Student: Which surface of the target does this minibinder cover? The target is a transcriptional repressor from Bradymonadales, and the binder has 73 residues.

Target sequence: MAVSANPNEEQVADAMSSFHERLQEAGLKSTKQRDIIVETFFRLDKHISAEELLDEVRQEQPKIGYATVYRTLKLLVEQNFALPKNFGDGQTRYDPIHDQDPNHDHLICVDCRRIIEFNDEILAARMTEVAQDLGFSLRRKKIELYAECTKKVCEFRQ

Starting binder: PRVLNEAEQEKLIDIFQDFIEDDDPEVSDEQTIIDALEMLANRAEQYIIPASVIRELINRLIDFIRRQLRARQ

Tutor: It covers a helix bearing the target's Y66, A67, Y70, R71 and K74, and reaches target E51 and a loop around G90. All structures and binding outcomes here are computed predictions, not measurements. Each design makes substitutions in the reference, meaning the best binder so far, and is compared with it.

Student: What does D18K+F19W do to the starting binder?

Tutor: It is predicted to bind far more weakly. Binder D18 hydrogen-bonds to the backbone of target Y66 and A67, while binder F19 rests against those residues and target Y70. The variant has no reliable bound structure. Either the reversed charge or the larger ring could be responsible.

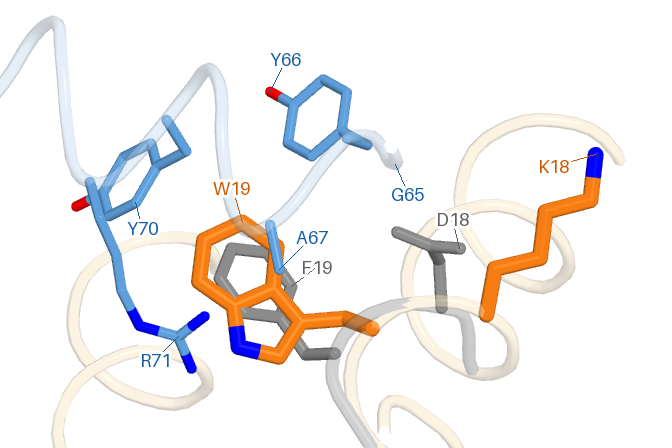
D18K+F19W overlaid on the earlier pose near target Y66, A67 and Y70, with old side chains gray, new ones orange and target residues blue. Each close-up shows one of several predicted models, with close polar atoms joined by dashes; only those that persist from model to model count as bonds in the text.

Student: And D35G?

Tutor: Expected affinity falls sharply. Binder D35 lies against target Y70 and forms salt bridges with target R71 and K74. With glycine, no convincing complex emerges, plausibly because it removes the charge and can also loosen the binder's second helix.

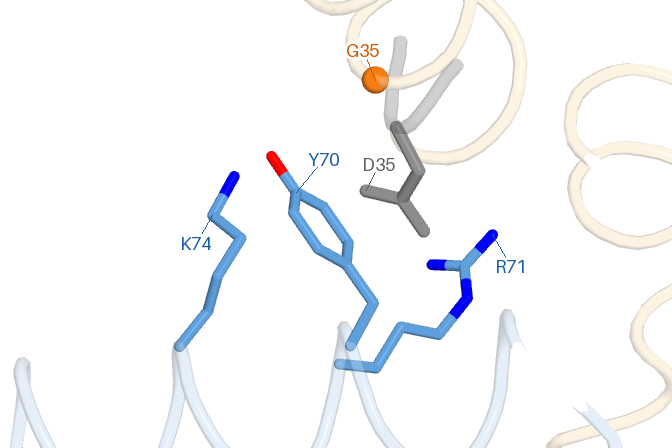
D35G beside target Y70, R71 and K74.

Student: How does N42E+Q46H+Y47K fare?

Tutor: It is predicted to bind more tightly and becomes the reference. Binder N42 has no lasting contact, whereas E42 hydrogen-bonds to target Y70 and pairs with target K74, which binder D35 and E38 release. Binder H46 adds a hydrogen bond to target N86, and binder R43 gains one to target Y66. Binder K47 loses the tyrosine's contacts with target D89 and G90. The new polar contacts may outweigh the losses, but no substitution is isolated.

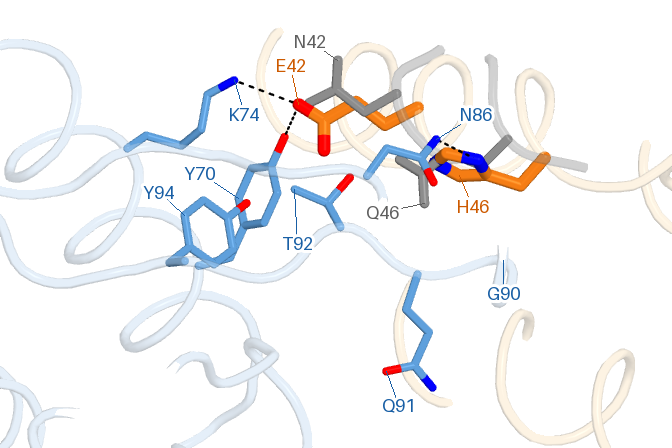
N42E+Q46H with target Y70, K74, N86 and G90.

Student: What about H46N?

Tutor: Predicted affinity is about the same, so the reference keeps H46. Histidine hydrogen-bonds to target N86 and touches target G90, while asparagine settles against target G88. The two arrangements seem comparably useful.

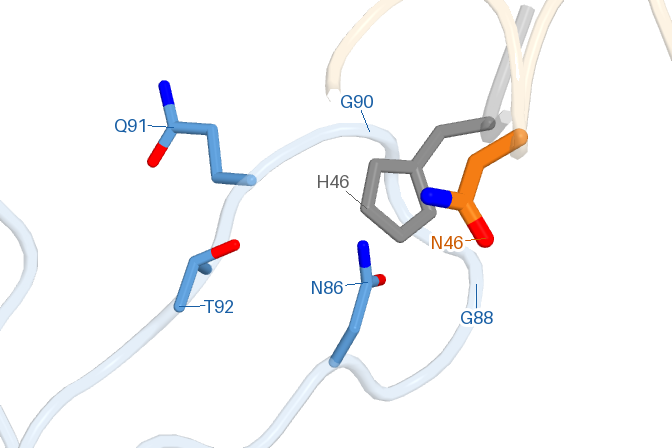
H46N near target N86, G88 and G90.

Student: What happens with K11R+V27S+D35H?

Tutor: This design is expected to reduce affinity greatly. Binder R11 only grazes target E51, where lysine packs. Histidine at binder position 35 still touches target R71 but loses the salt bridge. Binder S27 and D24 gain polar contacts to that arginine, and binder E26 pairs with target R34, apparently without compensating. Losing the binder's D35 is a plausible cause, given D35G.

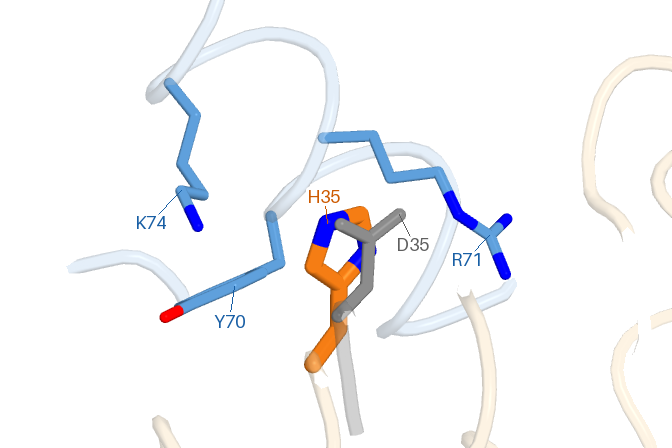
D35H alongside target Y70, R71 and K74.

Student: And D18M+D22L+V27W?

Tutor: Much weaker binding is predicted, with no dependable pose. In the reference, binder D18 bonds to the target backbone, D22 forms a salt bridge with target R71, and binder V27 leans on that arginine. Hydrophobic replacements cannot reproduce the aspartates' bonds, and tryptophan may crowd the site.

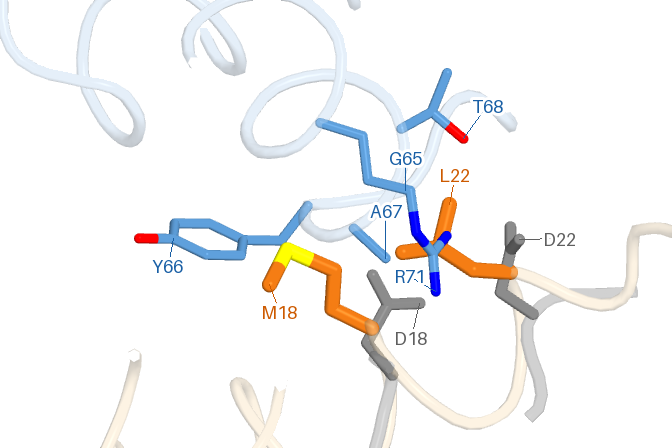
D18M+D22L superimposed on the earlier pose by target Y66, A67 and R71.

Student: What comes of H46Q+N59R?

Tutor: The pair is expected to enhance affinity, and both are carried forward. Back at binder position 46, glutamine keeps the hydrogen bond to target N86 and adds others to target T92 and the backbone of G90 and Q91. Its amide can both donate and accept hydrogen bonds, which seems to suit this loop. Binder position 59 makes no sustained target contact either way, though it could contribute indirectly.

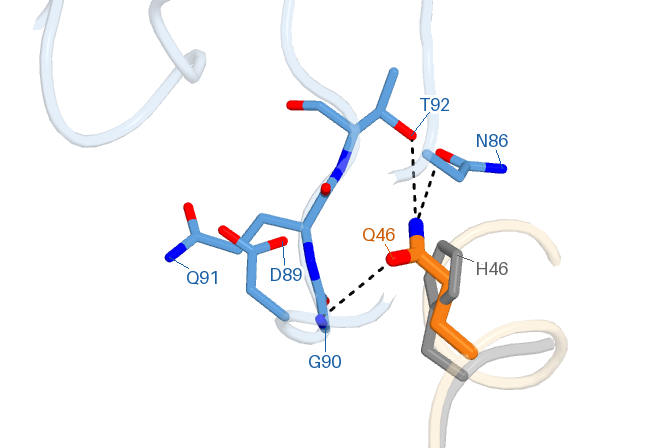
H46Q among target N86, G90, Q91 and T92.

Student: How about D18A+M39R+Q46I?

Tutor: Predicted binding is far weaker, and the binder's placement becomes uncertain. Binder D18 gives up its bonds to target R58 and the Y66 backbone. Binder M39, which rests on target Y70, becomes charged, and isoleucine lacks the amide that binder Q46 offers the target loop. Any of these could matter.

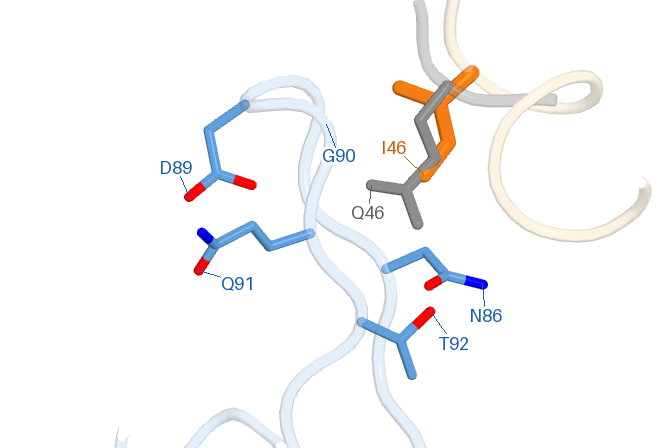
Q46I facing target N86, G90, Q91 and T92.

Student: What does M39W+R43H do?

Tutor: It is predicted to bind more weakly. Binder W39 retains methionine's contact with target Y70 and adds packing and a hydrogen bond with target Y66. However, binder H43 loses arginine's bonds to target E51 and Y66, and hydrogen bonds from binder T32 to target R71 and binder Q46 to target Q91 disappear. Local gains can come with losses elsewhere.

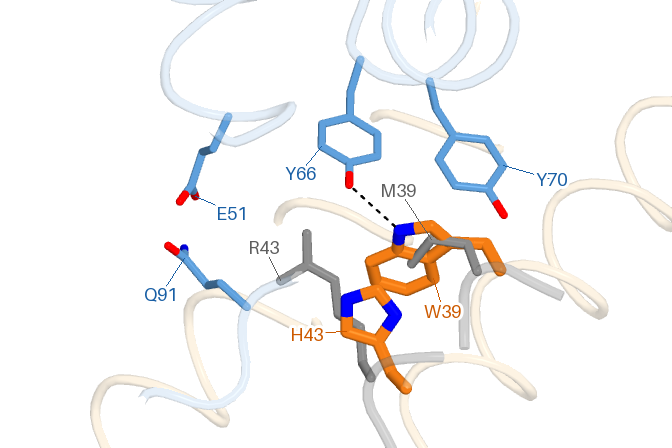
M39W+R43H with target E51, Y66 and Y70.

Student: And F19D by itself?

Tutor: A large loss of affinity is expected, and no trustworthy pose remains. The ring of binder F19 sits against target Y66, A67 and Y70. Aspartate probably suits this patch poorly because it offers little nonpolar surface and its charge is costly to bury.

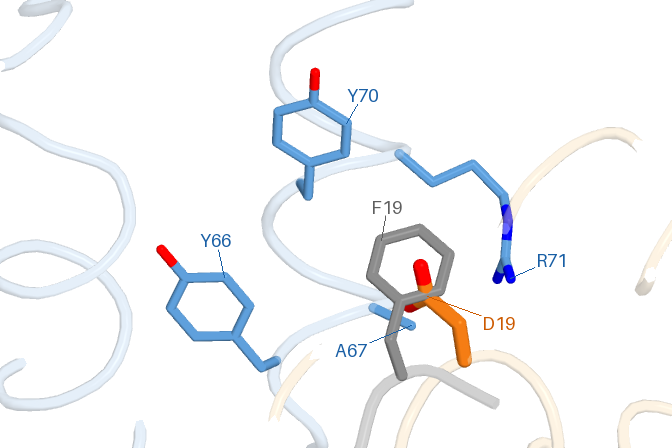
F19D next to target Y66, A67 and Y70.

Student: What about D18G+F19I+V27F?

Tutor: This design is predicted to bind much more weakly, without a well-defined complex. Glycine cannot make binder D18's bonds to target R58 and Y66, isoleucine lacks binder F19's flat ring, and phenylalanine adds bulk beside target R71. Their effects cannot be separated.

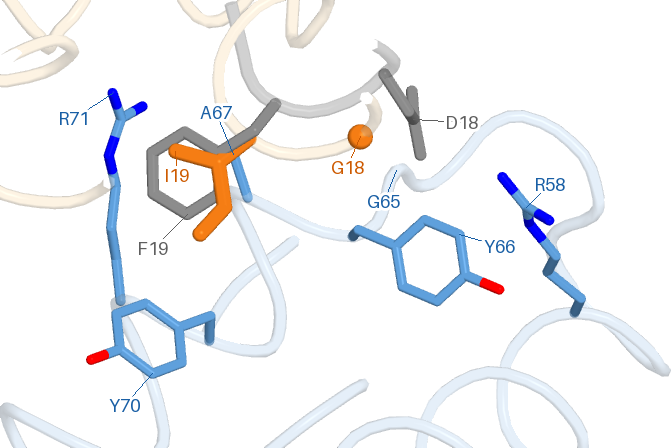
D18G+F19I near target R58, Y66, A67 and Y70.

Student: How does K47N compare?

Tutor: It is predicted to bind more tightly, so N47 joins the reference. Lysine simply lies against target D89 and G90, whereas asparagine touches target G90 and hydrogen-bonds to its backbone. Binder Q46 loses its own bond to that backbone, so the benefit may come from the short amide being better placed to make it.

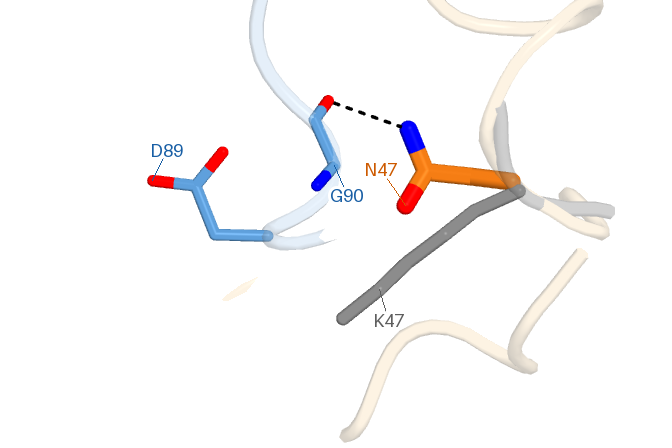
K47N beside target D89 and G90.

Student: What follows from Q31E+R43Y?

Tutor: They are expected to reduce affinity. Binder R43 bonds to target E51 and Y66, while tyrosine merely brushes target G90, and binder Q46 loses its bond to the target Q91 backbone. Binder position 31 has no persistent target contact before or after, but that does not rule out an effect.

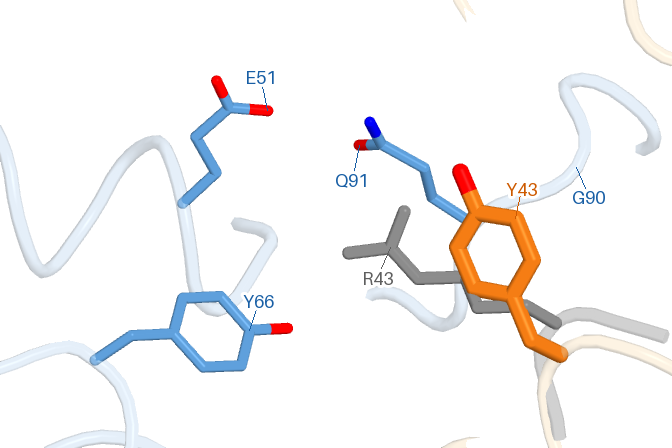
R43Y with target E51, Y66 and G90.

Student: And D18S+E42Y?

Tutor: Modelled affinity drops steeply. Binder S18 loses aspartate's hydrogen bond to the target Y66 backbone. Binder Y42 rests on target T92, abandoning glutamate's bonds to target Y70 and K74. Binder D35 picks up that lysine, but this apparently cannot offset removing both acids.

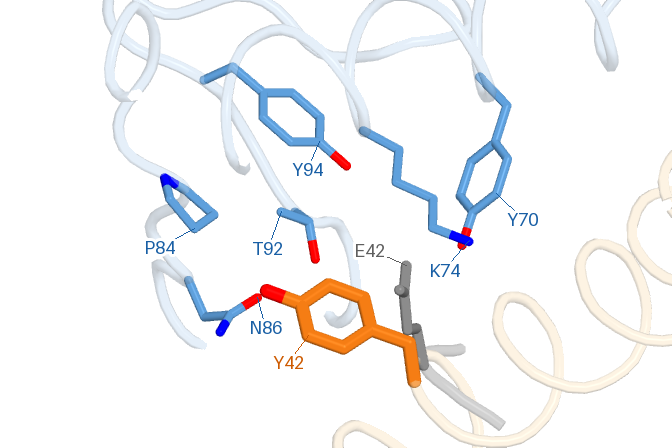
E42Y among target Y70, K74 and T92.

Student: What does M39Q+E42D give?

Tutor: Far weaker predicted binding, with no credible pose. Binder M39 and E42 both lie against target Y70, and the glutamate also pairs with target K74. Aspartate keeps the charge but may fall short, while glutamine may be too polar to replace methionine. Even modest chemical changes can be costly together.

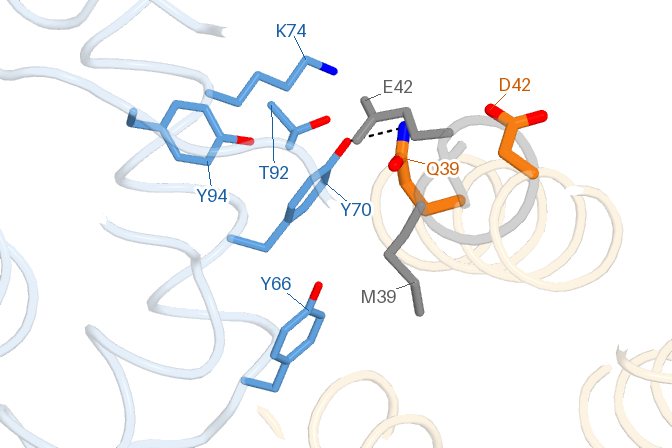
M39Q+E42D by target Y66, Y70 and K74.

Student: How about D35G+R43E?

Tutor: The pair is expected to reduce affinity substantially. Binder G35 loses the salt bridge to target R71, and binder E43 keeps neither of arginine's bonds to target E51 and Y66. Binder D18's hydrogen bond to the target backbone also goes. D35G alone is very damaging in the starting binder, so it may explain much of this.

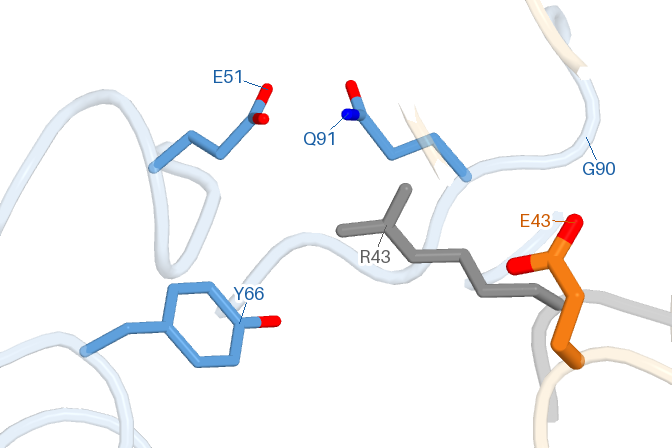
R43E near target E51, Y66 and G90.

Student: What happens with Q46S?

Tutor: It is predicted to bind far more weakly. Serine still hydrogen-bonds to target N86 but loses target G90, Q91 and T92. Binder N47's bond to target G90 and binder E42's packing on target Y70 vanish too. Glutamine's reach seems to help seat its neighbours.

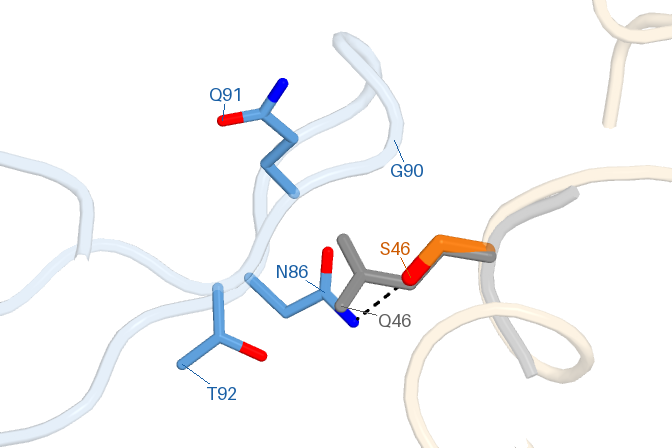
Q46S facing target N86, G90, Q91 and T92.

Student: And Q31D?

Tutor: Weaker binding is predicted. Neither side chain at binder position 31 engages the target consistently, so the contacts do not explain the result.

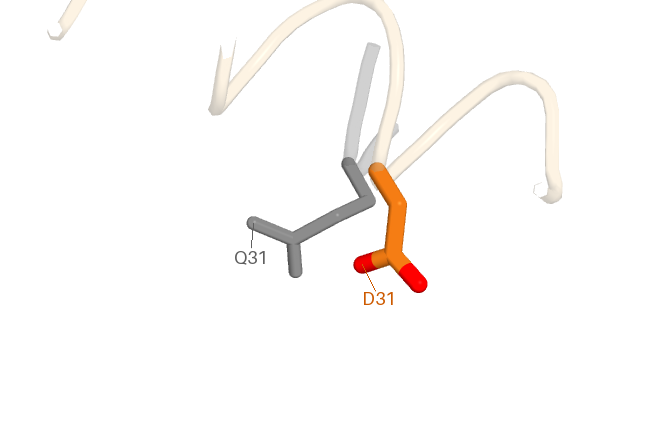
Q31D, with no target residue close enough to be drawn.

Student: How does I20F+R43H fare?

Tutor: It is expected to enhance affinity and becomes the reference. The contacts do not show why: binder position 20 has no stable target contact either way, binder H43 trades arginine's bonds to target E51 and Y66 for a faint touch on target G90, and binder I15 leaves target E51. Still, the result suggests that binder R43 is dispensable, and that its loss need not explain the earlier setbacks.

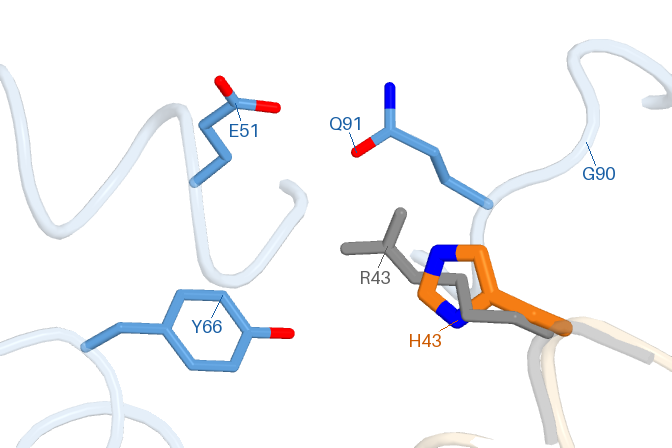
R43H alongside target E51, Y66 and G90.

Student: Which design is best overall?

Tutor: That one, which is predicted to bind far more tightly than the start. It carries I20F+N42E+R43H+Y47N+N59R, with binder position 46 back at glutamine.

Final binder: PRVLNEAEQEKLIDIFQDFFEDDDPEVSDEQTIIDALEMLAEHAEQNIIPASVIRELIRRLIDFIRRQLRARQ

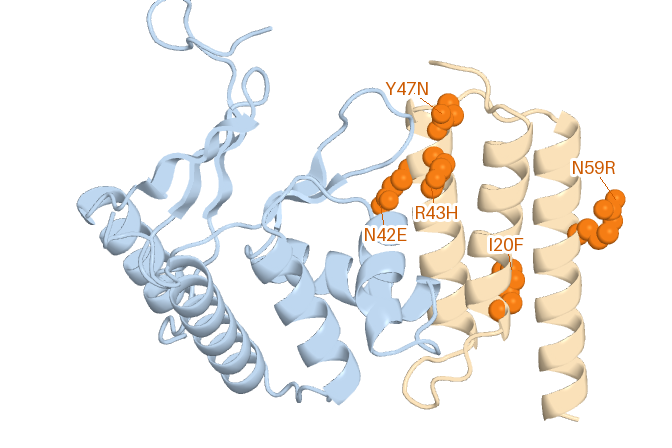
The whole final complex, with the target pale blue, the binder pale orange and side chains that differ from the start as orange spheres.

Student: So what does this target want from a binder?

Tutor: The predictions favor a nonpolar centre bordered by acids. Binder F19 and M39 cover target Y66 and Y70, with binder I15 alongside. Binder D22 and D35 pair with target R71, binder E42 reaches target Y70 and K74, and binder D18 hydrogen-bonds to the backbone of target Y66 and A67. At the target's loop, neutral amides are favored: binder Q46 for target N86 and T92, and binder N47 for the target G90 backbone.

The clearest evidence concerns binder F19, D35, Q46 and N47, where single substitutions isolate the effect. Support for the others comes from combined changes or modelled contacts. In the binder, the predictions argue against putting an acid at 19, removing the bordering acids, or shortening 46 to serine. They also disfavor aspartate at 31, although it has no lasting contact with the target.